Mutating a minibinder against a copper-binding protein

The target is a copper-binding protein from Planctomycetota.

Target sequence: MQTSRRLLTLGIILGLGLAAGCQRGPSGKDAKGQSYELKGKVTAVDLKKPAVTLDHQDIPGLMKAMQMEFRVEDAKLLEGIKPGDEVKGELVKEDSGPVITRLQKTVREP

Starting binder sequence: SPEEMEERIFRMVVQFIMNNPSKLKDKRVRRMLRRVIRENLSPRKIKELLEMFPGDMRKELISILAEPD

Every structure and binding effect described here is computed, and none has been measured.

The first trial changes M to E at binder position 57. Predicted recognition of the target is about equal to that of the starting design. M57, in helix 4, has no steady contact, whereas E57 forms a salt bridge with target K93 and the pose shifts. The new charge pair may only repay the cost of shedding water. The starting design remains the template, the best design so far, on which the next trial is built.

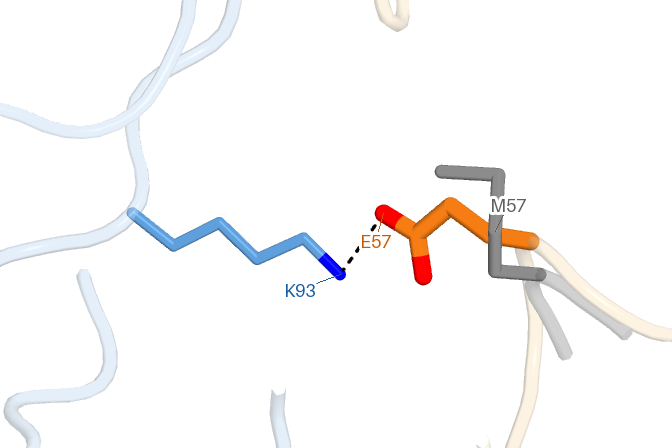
M to E at position 57 near target K93, with the old binder laid onto the new pose; close-ups show old side chains in gray, new ones in orange and target residues in blue. Dashes in these pictures mark polar contacts in a single prediction; the text follows the consensus of the predictions, so the two can differ.

Next comes N to W at position 19, in helix 1. We can expect binding to be neither stronger nor weaker. N19 grazes target M68, E69 and S96 to P98, while W19 rests against P98. Aromatic rings often suit proline, but this contact brings no evident benefit, and N19 stays.

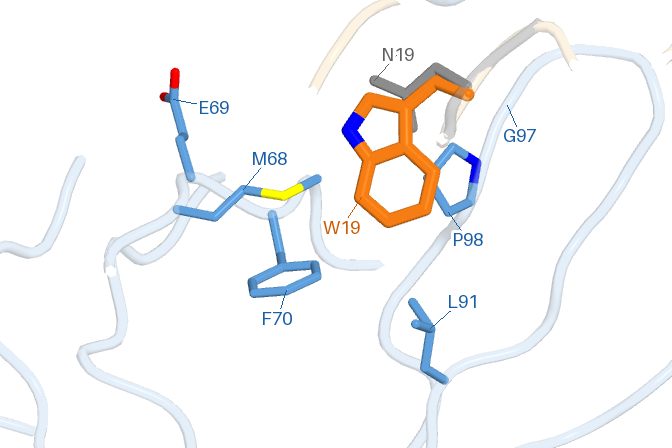
N to W at position 19 among target M68, E69, F70, G97 and P98, with the old binder laid onto the new pose.

With F to A at position 53, predicted affinity drops sharply. This loop phenylalanine only brushes target L62, yet the alanine variant cannot be placed on the target with confidence. So light a contact hardly explains the loss; perhaps the ring supports the binder's own fold. The template keeps F53.

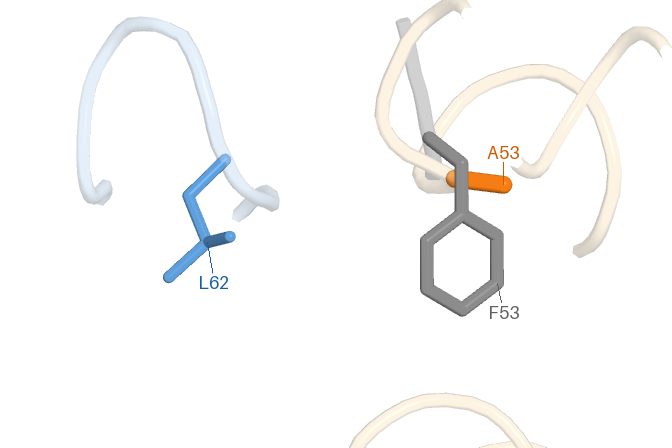
F to A at position 53 near target L62, with the variant laid onto the earlier pose.

Engineered into the same loop, P to Q at position 54 is predicted to tighten binding. P54 lies against target G61 and L62. In a shifted pose, Q54 still touches G61, hydrogen bonds to its backbone, and makes a backbone-to-backbone hydrogen bond with L62. Proline lacks a backbone NH and restricts the chain, so replacing it plausibly lets the two loops pair. This variant becomes the template.

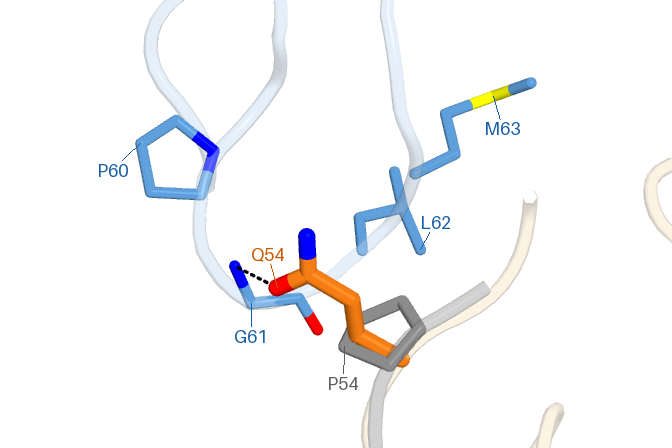
P to Q at position 54 beside target P60 to M63, with the old binder laid onto the new pose.

P to E at position 43 seems, in the model, to leave affinity intact. Neither residue at this helix 3 site makes steady contact with the target, which probably explains the indifference. The mutation is not kept.

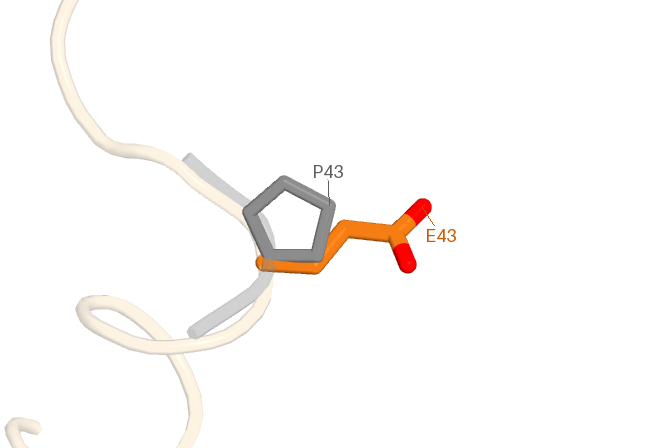
P to E at position 43, with no target residue close enough to draw.

In the variant with N to D at position 19, predicted recognition improves over the template. Like asparagine, aspartate only skims target S96, G97 and P98, and it loses a faint contact with M68. Meanwhile binder Q15 gains contact with target E69 and a hydrogen bond to its backbone. The benefit may therefore be indirect, coming from how helix 1 settles. D19 is carried forward.

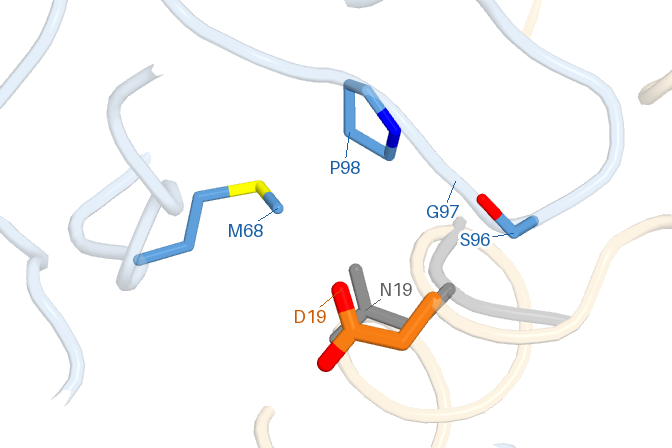
N to D at position 19 with target M68, S96, G97 and P98.

There is reason to expect that M to I at position 18 weakens binding. M18, in helix 1, lies against target L62, M63 and M68. I18 keeps both methionines but exchanges L62 for P98. The shorter, branched side chain may fit this hydrophobic patch less well in the present template, which keeps M18.

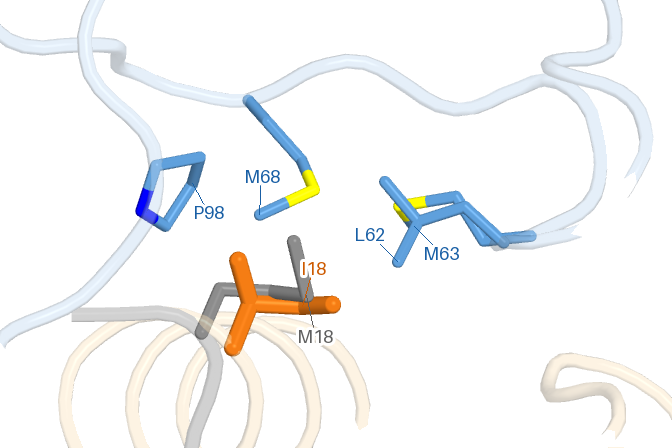
M to I at position 18 with target L62, M63, M68 and P98.

For M to R at position 52, the computed affinity is far lower. M52, in helix 3, nestles against target M63, K64 and M66 and shares a backbone hydrogen bond with K64. Arginine retains that bond and adds one to the backbone of target A65, but loses the packing against K64. Elsewhere, binder M12 meets target L14. A positive charge is probably unwelcome between methionines and next to a lysine, and M52 stays.

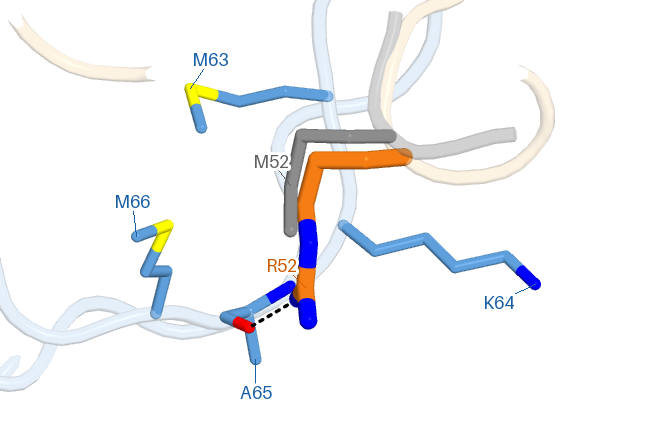
M to R at position 52 beside target M63 to M66.

Introduced into helix 1, P to F at position 21 tightens predicted binding. P21 sits against target D95 and G97, while F21 only brushes K93. However, binder M18 now reaches target P98, and binder S22 packs against target D95. The ring itself touches little, so the gain may come from freeing the helix of a proline and repositioning its neighbors. F21 enters the template.

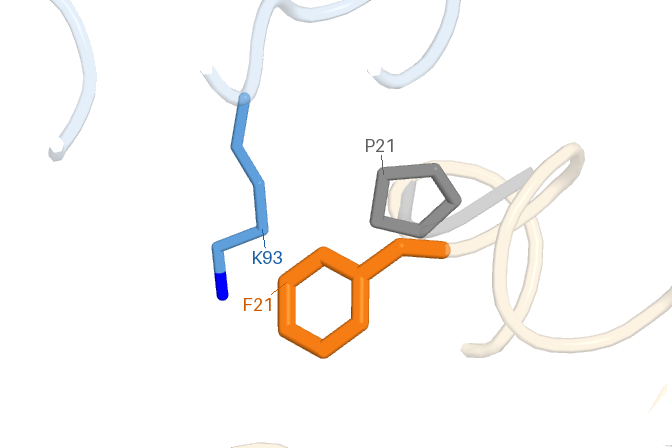
P to F at position 21 near target K93, with the old binder laid onto the new pose.

The next trial combines K to D at position 23, R to Y at position 28 and M to L at position 52. Together they appear to diminish predicted affinity. D23 in helix 1 grazes target A20, where K23 had no steady contact, and position 28 in helix 2 has none before or after. L52 keeps the partners and backbone bond of M52. Binder F16 and M32 also gain contacts with target L16 and I12, respectively. These contacts do not explain the loss, and no single mutation can be blamed. None is kept.

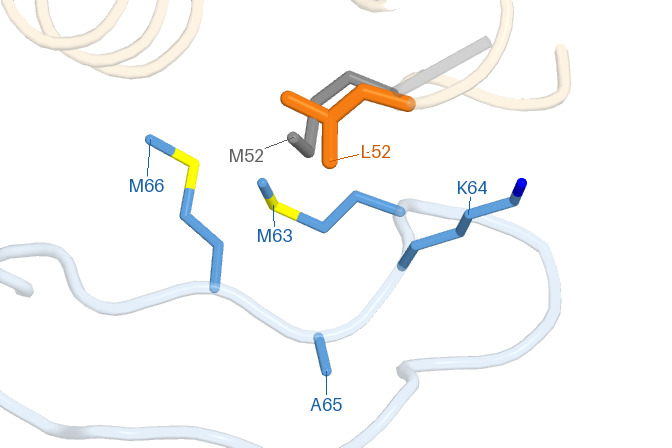
M to L at position 52 beside target M63 to M66, with the old binder laid onto the new pose.

With M to F at position 52 alone, modelled recognition is poorer than in the template. F52 preserves the contacts with target M63, K64 and M66, including the backbone bond, and binder R11 gains a hydrogen bond to the backbone of target Q67. Every replacement tried at 52 has come with a decline, suggesting that the slender, flexible methionine fits in a way that hydrophobicity alone cannot supply. It stays.

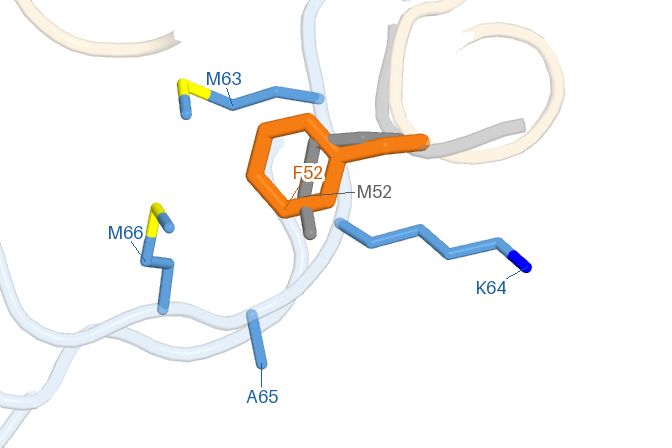
M to F at position 52 beside target M63 to M66.

S to A at position 22, in helix 1, is expected to make binding neither stronger nor weaker. Alanine still touches target D95 but loses the hydrogen bond to its backbone. That bond may be worth little, or alanine's preference for helices may offset it. The template is unchanged.

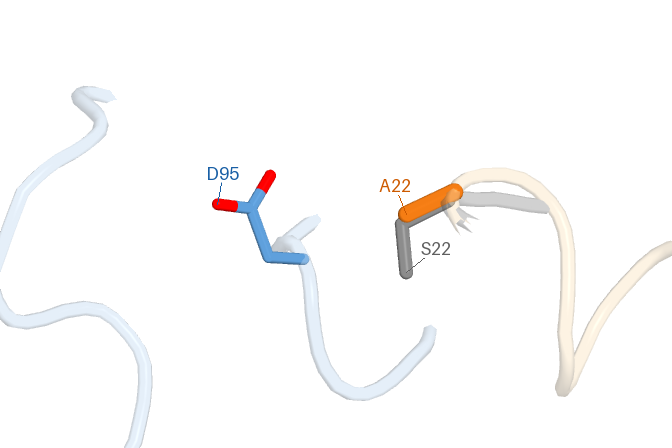
S to A at position 22 near target D95, with the old binder laid onto the new pose.

For F to W at position 10, Q to K at position 15 and D to L at position 19, all in helix 1, predicted affinity stays level. W10 loses the contact F10 had with target M66. K15 touches M66, giving up target M68 and the hydrogen bond to the E69 backbone. L19 rests on target P98, which D19 only skimmed. Gains and losses may cancel, but we cannot separate them, and the set is not kept.

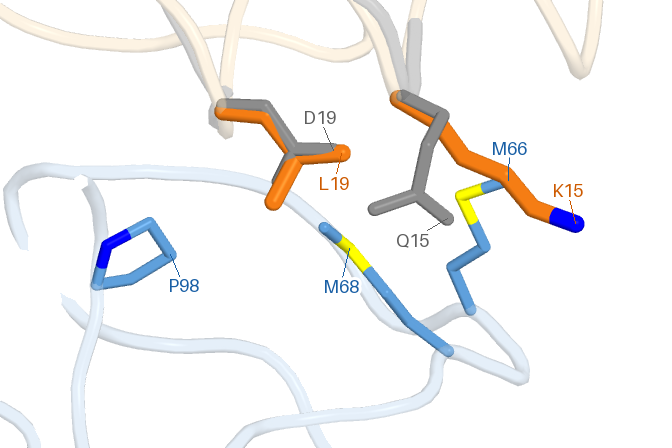
D to L at position 19 and Q to K at position 15 with target M66, M68 and P98, the old binder laid onto the new pose.

Built into the template together, F to Y at position 10, M to I at position 18 and F to Y at position 21 are predicted to tighten binding. Y10 touches target M66 more lightly than F10 did. I18 holds target L62, M63 and M68 but releases P98. Y21 goes from phenylalanine's glancing contact with target K93 to packing against K93, G97 and P98, and hydrogen bonds to the E94 backbone. Binder S22 loses its packing against target D95.

Tyrosine offers both a flat ring and a hydrogen bond donor, a plausible match for this stretch of the target, but the credit belongs to the set. Note that I18 was unfavorable alone in an earlier template, where it lost L62, so its effect may depend on its neighbors. All three mutations are carried forward.

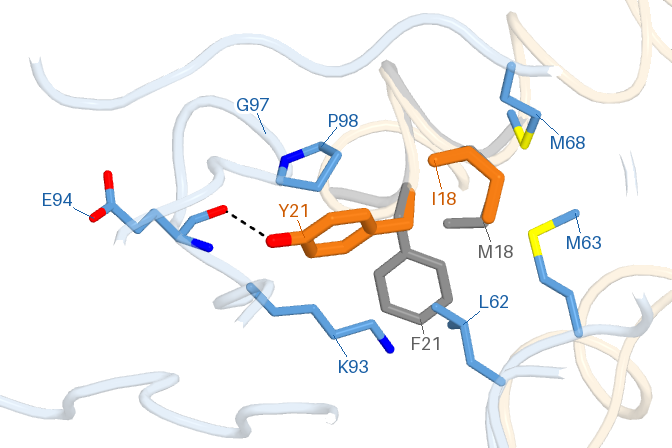
M to I at position 18 and F to Y at position 21 with target L62, M63, M68, K93, E94, G97 and P98, the old binder laid onto the new pose.

Y to L at position 21, M to Q at position 32 and E to K at position 51 together seem to lower computed affinity. L21 touches target L62 and K93 but gives up G97, P98 and the bond to E94. Q32, in helix 2, loses the methionine's hold on target I12 and L16. Position 51, in helix 3, grazes target K64 either way, though now with like charge. As the pose shifts, binder S22 bonds to the target E94 backbone, binder F53 meets target M63, and binder M57 leaves target L62. Any of the three mutations could contribute, and none is kept.

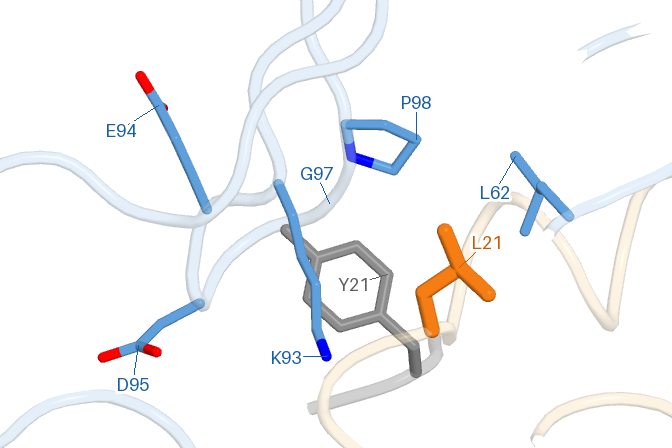
Y to L at position 21 with target L62, K93, E94, D95, G97 and P98.

In the variant with E to W at position 51, predicted recognition is far poorer. E51 makes only slight contact with target K64, and with tryptophan the model finds no reliable pose. Lost charge attraction or added bulk could matter, but the contacts do not settle it. E51 stays.

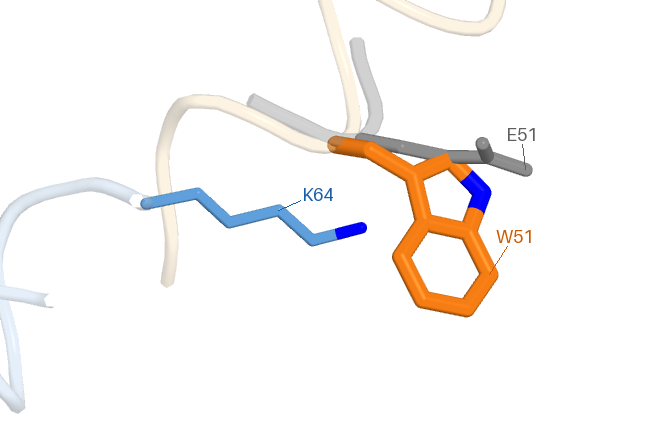
E to W at position 51 near target K64, with the variant laid onto the earlier pose.

M to E at position 57 returns on the current template, and expected binding is again about the same. This time M57 has a contact to lose, with target L62. E57 trades it for the salt bridge with target K93, and binder Q54 picks up target M63. The exchange looks even, and M57 remains.

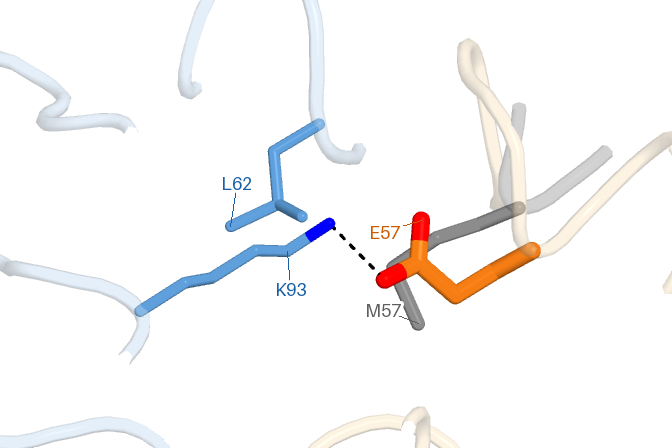
M to E at position 57 with target L62 and K93.

For R to L at position 11, in helix 1, predicted affinity falls steeply. Both residues lie against target M66, and the variant even adds contacts from binder I18 to target P98 and from binder K23 to target Q23. The contacts leave the loss unexplained, although arginine's length or charge may matter. The template keeps R11.

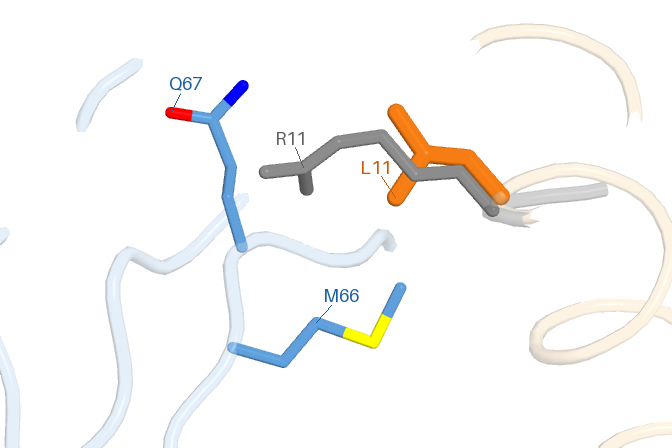
R to L at position 11 with target M66 and Q67.

Placed in helix 1, V to F at position 14 greatly loosens predicted binding. V14 touches target M66, and F14 reaches M63 as well. Around it, binder R11, Q15 and I18 lose their packing against target M66, M68 and L62, respectively. New contacts appear, from R11 to the target Q67 backbone, I18 to target P98 and binder Q54 to target M63, but do not compensate. The ring probably crowds a space sized for valine, and V14 stays.

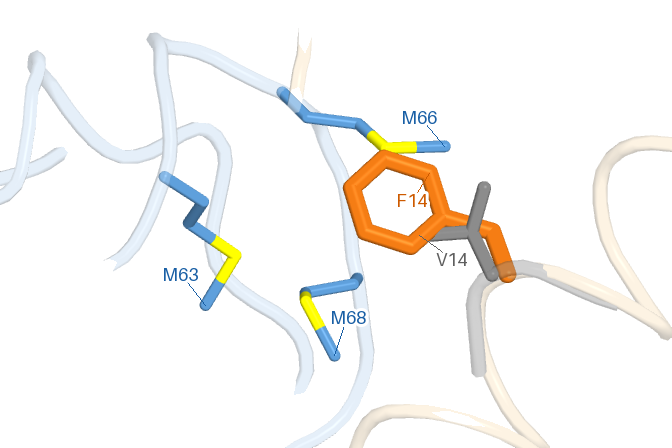
V to F at position 14 with target M63, M66 and M68.

The best design overall is the template carrying F to Y at 10, M to I at 18, N to D at 19, P to Y at 21 and P to Q at 54. It is predicted to bind far better than the starting design, with a confidently modelled interface.

Final binder sequence: SPEEMEERIYRMVVQFIIDNYSKLKDKRVRRMLRRVIRENLSPRKIKELLEMFQGDMRKELISILAEPD

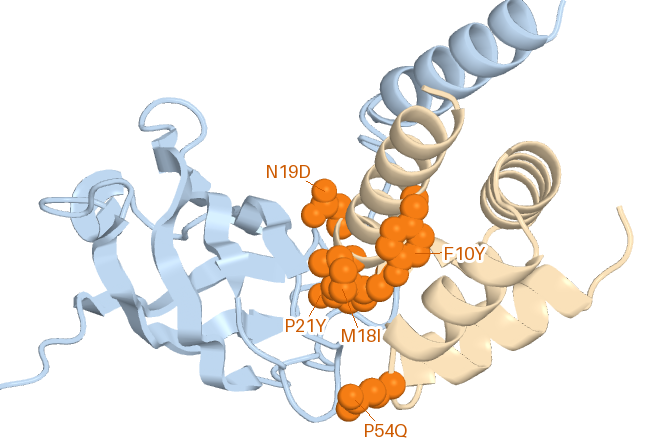
The whole final complex, with the target pale blue, the binder pale orange and the side chains that differ from the start as orange spheres.

The predictions favor a binder that covers target L62, M63, M66 and M68 with closely fitting side chains: a small valine at binder position 14, methionine at 52, and methionine or, in the right company, isoleucine at 18. Arginine at 11 is preferred to leucine beside this patch. Around it, they favor hydrogen bonds to the target backbone, from binder Q54 to G61 and L62, M52 to K64, and Q15 to E69. At binder position 21 they favor an aromatic ring, with tyrosine reaching target K93 to P98 in the best design, and at 19 aspartate does better than asparagine. Binder M12, F16, M32, V36 and N40 meet the target helix from T9 to L16, though none was mutated alone.

The predictions argue against proline at binder positions 21 and 54, a bulky ring at 14 or 51, and replacing M52 with a charged or aromatic residue. They also favor keeping F53 despite its slight contact, and offer no reward for a salt bridge from position 57 to target K93.